# Reading a Cupin Surface with a Nanobody

The target is a cupin type-2 domain-containing protein from Pseudomonadota, and the sequence shown may be only one domain of it. The site poses a mixed chemical problem. Its loops and strands carry many acids (D16, E17, E31, D43, D47, D49), a few bases (R29, K85) and an aromatic patch (F44, W45, Y46). A binder has to answer charge with charge, cover the aromatic patch, and avoid setting its own acids against the target's.

Target sequence: MSAANLLSPLPTAMPDEIVDTLLQHAALRIERIVSRGQHSAPDFWYDQDQAEWVLLIQGAARLEFAQRMVSLQAGDYLHIAAHEKHRVDWTDPEQDTVWLAVFY

The binder is a nanobody, numbered sequentially along the chain.

Starting binder sequence: QVQLQESGGGLVQAGGSLRLSCTVSGRTPDNHAVGWFRQAAGKGREFVAAMRWDGSIKYHTDSVKGRFTISKDSAKNTMYLQMNSLKPEDTAVYYCAHSKNYRSGGNEEYIDNWGQGTQVTVSS

Predicted starting complex, target first:
Amino acid sequence: MSAANLLSPLPTAMPDEIVDTLLQHAALRIERIVSRGQHSAPDFWYDQDQAEWVLLIQGAARLEFAQRMVSLQAGDYLHIAAHEKHRVDWTDPEQDTVWLAVFY
Amino acid sequence: QVQLQESGGGLVQAGGSLRLSCTVSGRTPDNHAVGWFRQAAGKGREFVAAMRWDGSIKYHTDSVKGRFTISKDSAKNTMYLQMNSLKPEDTAVYYCAHSKNYRSGGNEEYIDNWGQGTQVTVSS
Repeated sequence: MSAANLLSPLPTAMPDEIVDTLLQHAALRIERIVSRGQHSAPDFWYDQDQAEWVLLIQGAARLEFAQRMVSLQAGDYLHIAAHEKHRVDWTDPEQDTVWLAVFY
Repeated sequence: QVQLQESGGGLVQAGGSLRLSCTVSGRTPDNHAVGWFRQAAGKGREFVAAMRWDGSIKYHTDSVKGRFTISKDSAKNTMYLQMNSLKPEDTAVYYCAHSKNYRSGGNEEYIDNWGQGTQVTVSS
């Protein structure tokens, strides 16, 4: 079995984010998310039953929480508590932003 | 092809409650979103609430927080919008909406399928 690569290949056209489920178990889910300028609509907020640990592998993004903005670059990670309200404020339109998200 | 059928609209007094239903038919993987938009007369459609089809992630607009609750009965493939403390400003046609990308369910541009709409009228 060959190893898989999260960073390649990526499609030339990307009108919406790419979301791939990498692992689904009873205890957790792992996703790869790829953005190229996509972001949450102005009044759109996630409210998740699961906690999330998210790593930005490549690119740049900004997350908005209730009282703060968090800028992310490659190698940065966050833990988002269950029901912690957040949204994606910005992703860099000039490069692919690759996220690894673990929901538990 | 995903098909959406709304029900539960009607006339209600301010302060009252309604529950909207959306029955989803067709293949709907867990990572899709199903949710609600609304459109008041003379206005554009606005996002209300949505959920990842497995129920693990819910989305809402601040204007309905605490008053509207989205839920699902998986046995019936039916999503609900419980609307409490209704105001005349909530008067609109409510549309069930489906997106193939759960992260895009709040953006009208990325909705893949729409229901026909159900009218909610809140009288003062």

In the starting model, binder CDR2 runs alongside the target's D47 to D49 stretch, and binder CDR3 reaches toward D16, E17 and E31. Structures and rankings alike are computed: each outcome is a predicted shift in binding, and nothing here has been measured. Each design changes the best one so far, called the parent.

## The CDR2 Edge and the Tip of CDR3

The first design makes two changes: Y to D at position 59 and G to D at position 105. Binder Y59, in CDR2, packs against target F44 and Y46. Binder G105, in CDR3, makes only slight contact with F44. The design ranks far worse in the prediction, so the parent stands. The model places neither new aspartate with confidence. A likely reason is that a charged, acidic side chain is a poor substitute for an aromatic ring on an aromatic patch with acids nearby, though the pair cannot be separated.

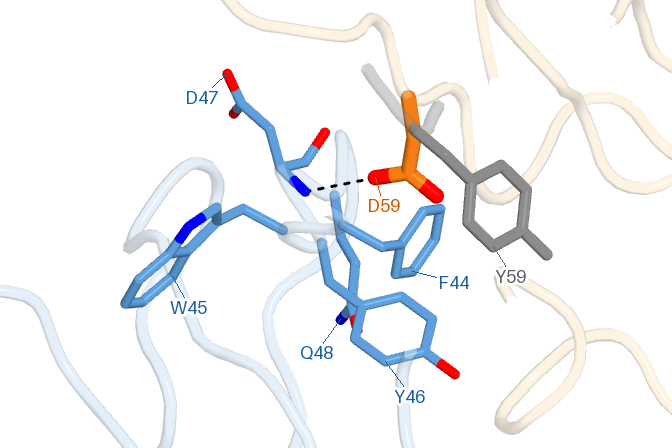
Y to D at position 59, drawn with target residues F44, W45, Y46, D47 and Q48. Only one of the repeated predictions is pictured each time, with dashes for its possible hydrogen bonds; the text follows the consensus of the predictions, so the two can differ.

The next design combines R to P at position 52 with G to N at position 105. Binder R52, in CDR2, packs on target R29 despite the like charge and forms a salt bridge with E31. The predicted ranking is far worse, and the parent is kept. N105 gains plenty: hydrogen bonds to E17, S40 and Y46, and packing on H39 and S40. P52, however, holds no lasting contact, and binder R103 loses its salt bridge with E17. Proline cannot replace arginine's positive charge opposite E31, which may outweigh the gains.

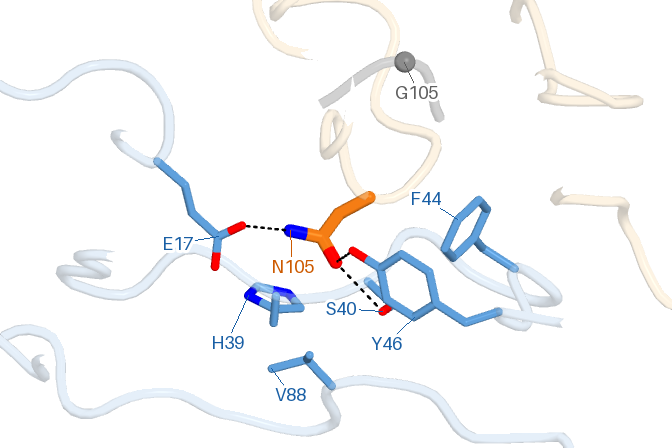
G to N at position 105, with the old binder laid onto the new pose and target residues E17, H39, S40, F44, Y46 and V88 drawn.

Now S becomes T at position 56 and N becomes R at position 107. Binder S56, in CDR2, pairs backbone to backbone with target D49, while N107, in CDR3, has no stable contact. This design ranks better by prediction and becomes the new parent, carrying both changes. T56 keeps the backbone pairing. R107 hydrogen-bonds to H39, both side chain and backbone, and packs on H39 and A41. The longer side chain at 107 may help by reaching a loop that asparagine did not, but the two changes are not tested apart.

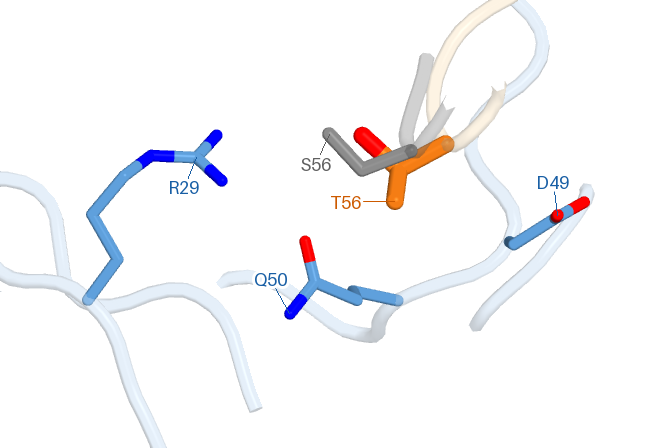
S to T at position 56, drawn with target residues R29, D49 and Q50.

## The Acidic Corner

Here I changes to L at position 57 and N to W at position 101. Binder I57, in CDR2, packs on target Q48. Binder N101, in CDR3, hydrogen-bonds to D16 and to the backbone of E17. The computed ranking falls far below the parent, which remains in place. L57 now packs on F103. W101 still hydrogen-bonds to D16 and packs on D16, E17 and I18, but the bond to the E17 backbone is gone. Tryptophan is much larger than asparagine and may not fit the same polar role.

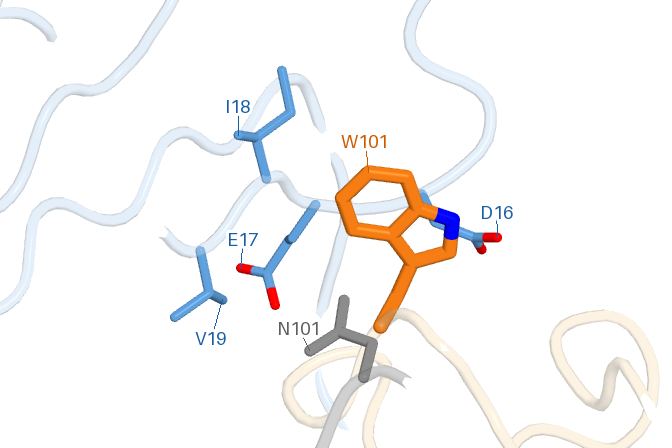
N to W at position 101, drawn with target residues D16, E17, I18 and V19.

Two CDR3 changes come next: Y to N at position 102 and G to L at position 106. Binder Y102 hydrogen-bonds to target E31 and packs on it; G106 only grazes A41 and F44. Far worse is the predicted ranking, and the parent carries on. N102 has little more than a glancing contact with D16, L106 finds no stable partner, and neighbouring N101 loses its bonds to D16 and E17. Asparagine is smaller and lacks an aromatic ring, so it probably cannot cover what tyrosine did.

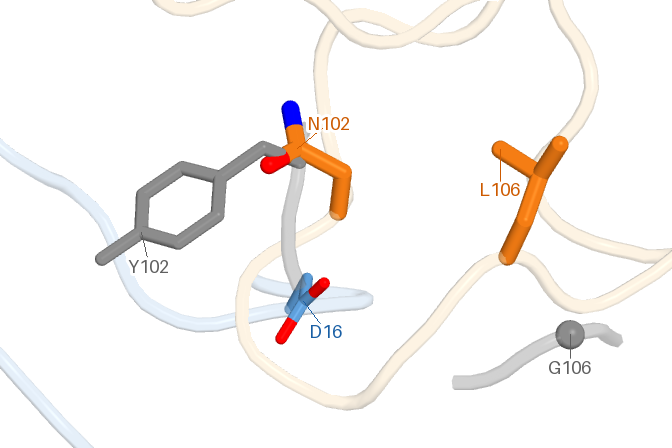
Y to N at position 102 and G to L at position 106, with the old binder laid onto the new pose and target residue D16 drawn.

A single change follows, S to K at position 104. Binder S104, in CDR3, hydrogen-bonds to target D16. The design ranks far worse in the model, and the parent is unchanged. On paper K104 looks attractive, since it packs on D16 and forms a salt bridge with it. Yet N101 loses its own bond to D16, and Y110 no longer packs on P15. The long lysine may crowd a place that suits a small serine; the contacts alone do not account for so large a drop.

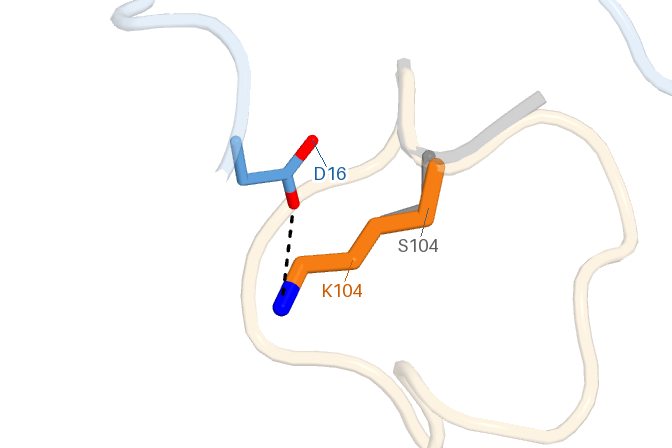
S to K at position 104, drawn with target residue D16.

The following design pairs Y to R at position 102 with R to S at position 103. Y102 still engages target E31, while binder R103 forms a salt bridge with E17 and packs on V19 and I33. The prediction ranks this one worse, and the parent holds its place. R102 packs on V19 and I33 but no longer on E31, and S103 packs on F44. Serine has no charge to offer E17, which is a plausible part of the loss.

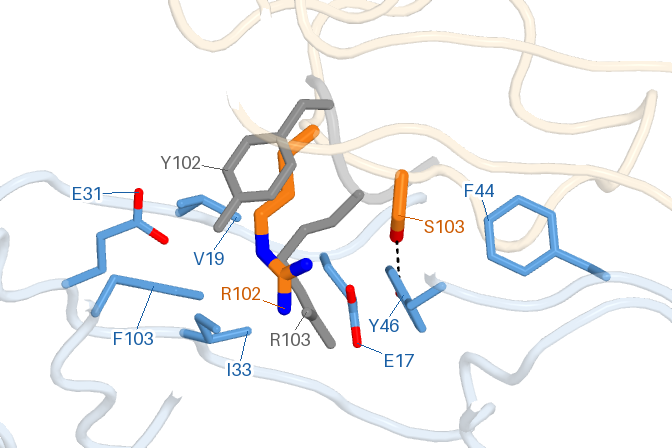
Y to R at position 102 and R to S at position 103, drawn with target residues E17, V19, E31, I33, F44, Y46 and F103.

The same Y to R at position 102 is then joined by R to Y at position 103, so the old contacts to E31, E17, V19 and I33 are again at stake. This version is predicted to rank far worse, and the parent is retained. R102 packs on V19 and I33 as before, while Y103 has no stable contact with the target. Tyrosine, like serine, cannot supply the positive charge that faced E17.

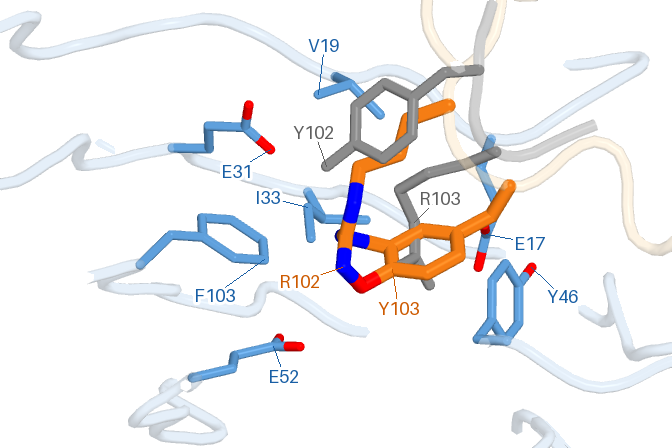
Y to R at position 102 and R to Y at position 103, drawn with target residues E17, V19, E31, I33, Y46, E52 and F103.

## The Aromatic Patch

Position 59 returns, this time as Y to V, together with D to S at position 112. Binder Y59 packs on target F44 and Y46; D112, in CDR3, touches nothing steadily. The computed ranking is better, and both changes pass into the new parent. V59 packs on F44, W45 and Y46, and S112 is as free of contact as D112 was. Valine is smaller than tyrosine but still apolar, which suits this patch. Removing an acid at 112 might also ease repulsion from an acidic target, and the design cannot say which change matters.

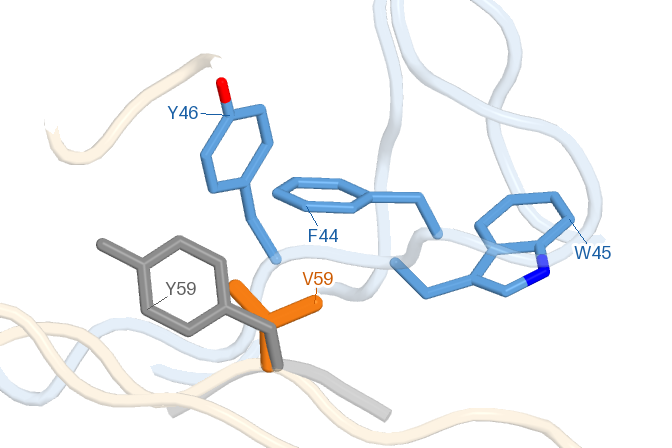
Y to V at position 59, drawn with target residues F44, W45 and Y46.

Next, T changes to W at position 56 and Y to H at position 110. Binder T56 contributes its backbone pairing with target D49. Binder Y110, in CDR3, hydrogen-bonds to the backbone of P15 and packs on P15 and D16. Predicted to rank worse, the design leaves the parent as it was. W56 keeps the pairing and adds packing on L28, R29, Q50 and F103. H110 packs only on D16, so the lost hold on P15 may cost more than the tryptophan brings.

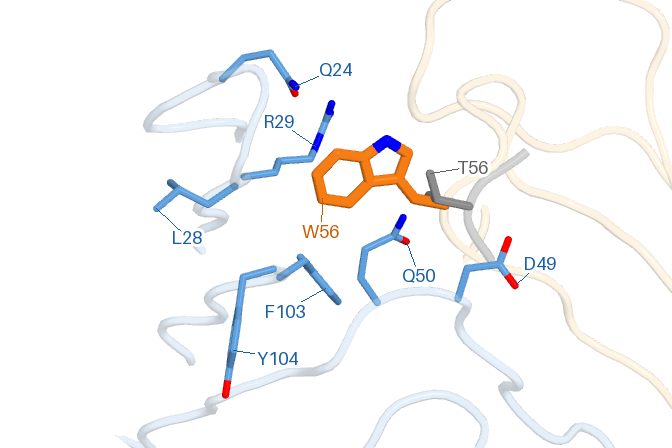
T to W at position 56, drawn with target residues Q24, L28, R29, D49, Q50, F103 and Y104.

One change is made alone here: G to V at position 105, where binder glycine only brushes target F44. The model ranks it better, and V105 enters the new parent. V105 packs on F44, and binder D62 gains a hydrogen bond to W45. Glycine has no side chain to offer and leaves a loop very flexible; valine supplies a small side chain and restrains the loop, either of which could help.

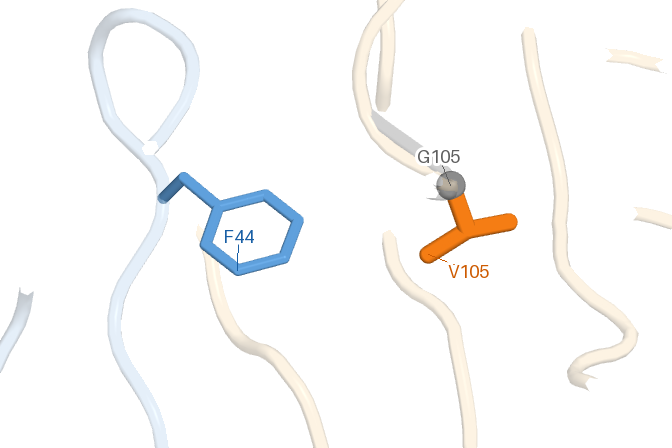
G to V at position 105, drawn with target residue F44.

Then V goes back to Y at position 59, again alone. Binder V59 packs on target F44 and Y46. The predicted ranking is about the same, so the parent stays. Y59 packs on the same two residues, although D62 loses its bond to W45. Both side chains can cover an aromatic surface, which probably explains the tie.

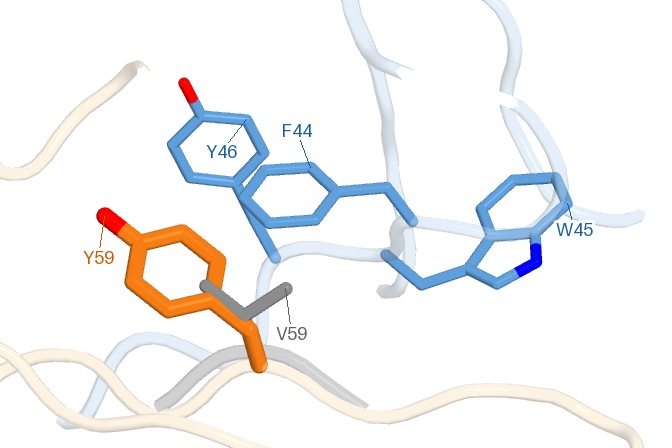
V to Y at position 59, drawn with target residues F44, W45 and Y46.

## Both Ends of CDR3

N becomes S at position 101 and G becomes L at position 106. Binder N101 hydrogen-bonds to target D16 and to the backbone of E17, and G106 lies lightly against A41 and F44. The ranking comes out far worse in the prediction, and the parent survives. L106 does pack on A41 and F44, but S101 manages only a slight contact with V19. Serine is shorter than asparagine and may simply not reach the acidic corner.

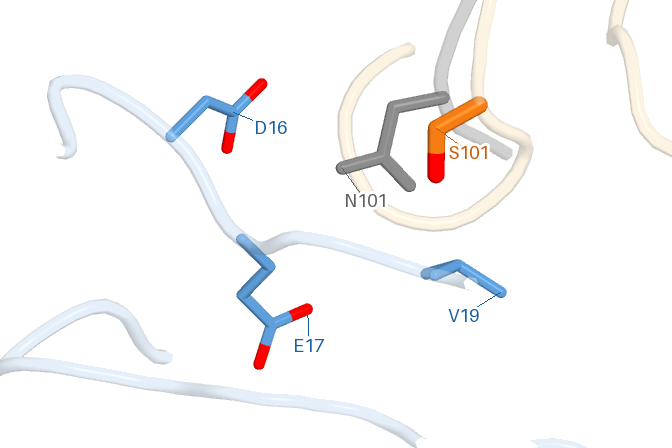
N to S at position 101, drawn with target residues D16, E17 and V19.

The next design puts E for R at position 107 and K for Y at position 110. Binder R107 hydrogen-bonds to the backbone of target H39 and S40 and packs on A41; Y110 holds the P15 backbone and packs on P15 and D16. By prediction it ranks level with the parent, which is kept. E107 drops its old contacts and sits near D16, a like charge. K110 keeps the bond to the P15 backbone and adds a salt bridge with D16. The gain and the loss in charge pairing may roughly cancel.

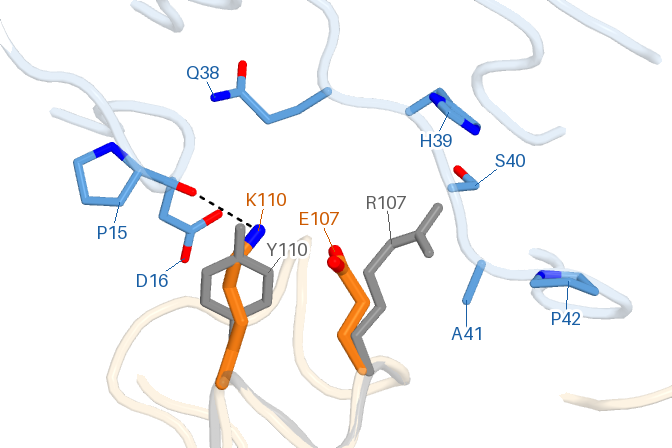
Y to K at position 110 and R to E at position 107, drawn with target residues P15, D16, Q38, H39, S40, A41 and P42.

A lone V to T at position 105 tests the binder residue that packs on target F44. The computed ranking hardly moves, and the parent remains. T105 makes only faint contact with F44. Threonine is close to valine in size and shape, so the packing itself may matter less than having a small, branched side chain there.

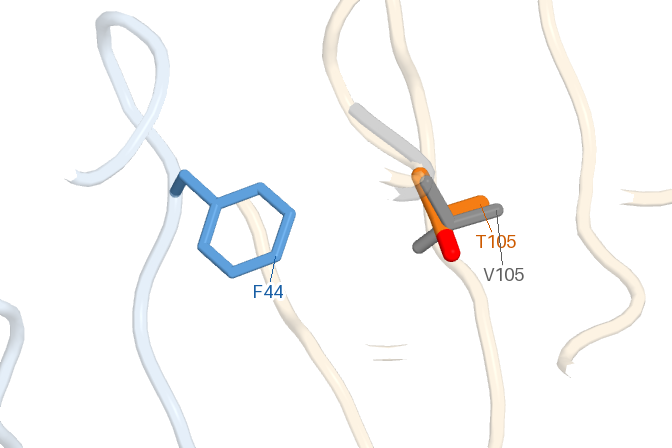
V to T at position 105, drawn with target residue F44.

Another lone change is R to K at position 107, where arginine holds the backbone of target H39 and S40 and packs on A41. Again the prediction shows no real difference, and the parent is retained. K107 keeps the H39 and A41 contacts but not the bond to S40. Lysine is likewise long and positively charged, which fits the even result.

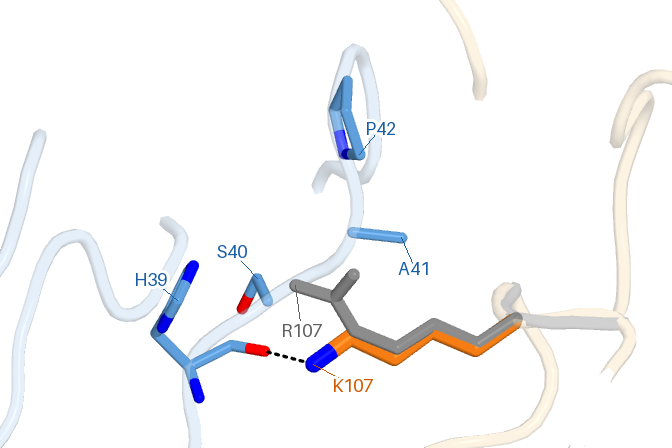
R to K at position 107, drawn with target residues H39, S40, A41 and P42.

Now I changes to S at position 57 and R to Y at position 107. Binder I57 packs on target Y46 and Q48, and R107 has the contacts just described. This design is predicted to rank worse, and the parent stands. Y107 bonds to the backbone of H39 and S40 and packs on S40 and A41, so little is lost there. S57 keeps only Q48. Serine is small and polar, and the missing apolar cover on Y46 is a reasonable suspect.

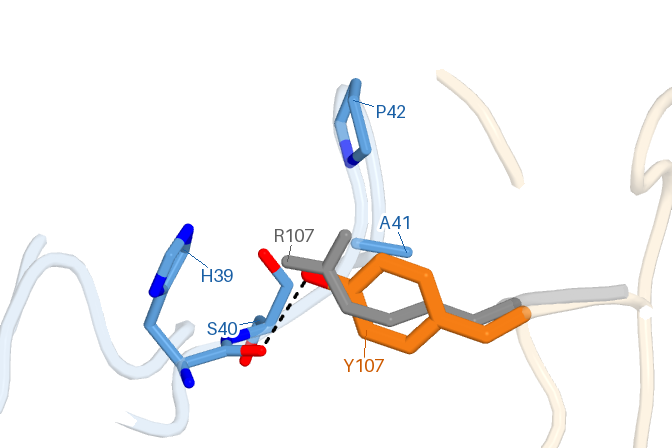
R to Y at position 107, drawn with target residues H39, S40, A41 and P42.

## The R29 and E31 Pair

Here R changes to D at position 52 and G to S at position 106. Binder R52 packs on target R29 and forms a salt bridge with E31, while G106 barely meets A41 and F44. The model ranks the design far worse, and the parent is not replaced. D52 forms a salt bridge with R29 and S106 packs on F44, but the bridge to E31 is gone. An aspartate cannot pair with that glutamate, a likely share of the cost.

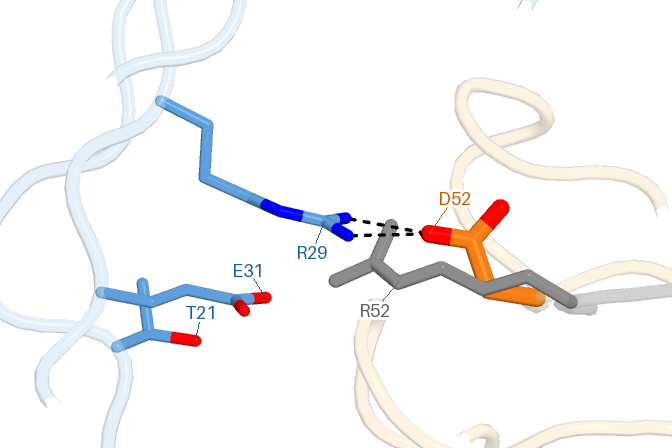
R to D at position 52, drawn with target residues T21, R29 and E31.

## What This Target Wants from a Binder

The best design overall is the one that introduced V105. It carries T56, V59, V105, R107 and S112, and is predicted to rank far better than the starting binder.

Final binder sequence: QVQLQESGGGLVQAGGSLRLSCTVSGRTPDNHAVGWFRQAAGKGREFVAAMRWDGTIKVHTDSVKGRFTISKDSAKNTMYLQMNSLKPEDTAVYYCAHSKNYRSVGREEYISNWGQGTQVTVSS

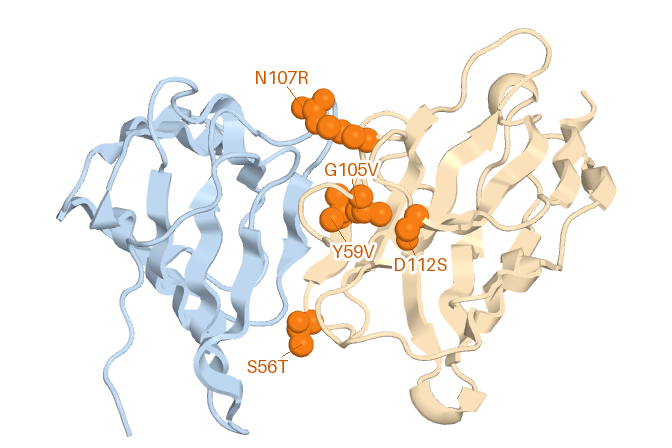
The whole final complex, with the target in pale blue, the binder in pale orange, and the side chains that differ from the start as orange spheres.

The predictions favor a positive charge at binder position 52, facing target E31, and another at 103, facing E17. They favor tyrosine at 102 against E31, and asparagine at 101 to bond with D16 and the E17 backbone. Every replacement at these four positions ranks lower, but always alongside a second change, so each lesson keeps some doubt. Serine at 104 is on firmer ground: lysine, tried alone, ranks far worse despite its salt bridge with D16.

On the aromatic patch, position 59 accepts valine or tyrosine equally, while aspartate appears only in a failed pair. At 105, valine ranks above glycine when tested alone, and threonine does as well as valine. Position 57 seems to prefer isoleucine, and 106 glycine, though neither is tested alone.

Other positions are more forgiving. At 107, lysine matches arginine, and even glutamate is tolerated when lysine sits at 110. At 110, a side chain that holds the P15 backbone looks useful, whether tyrosine or lysine.

What to avoid, then, is a new acid on the aromatic patch or opposite E31, bulk in the tight polar corner by D16, and trust in a contact merely because it is new. Several designs gain attractive contacts and still rank far worse.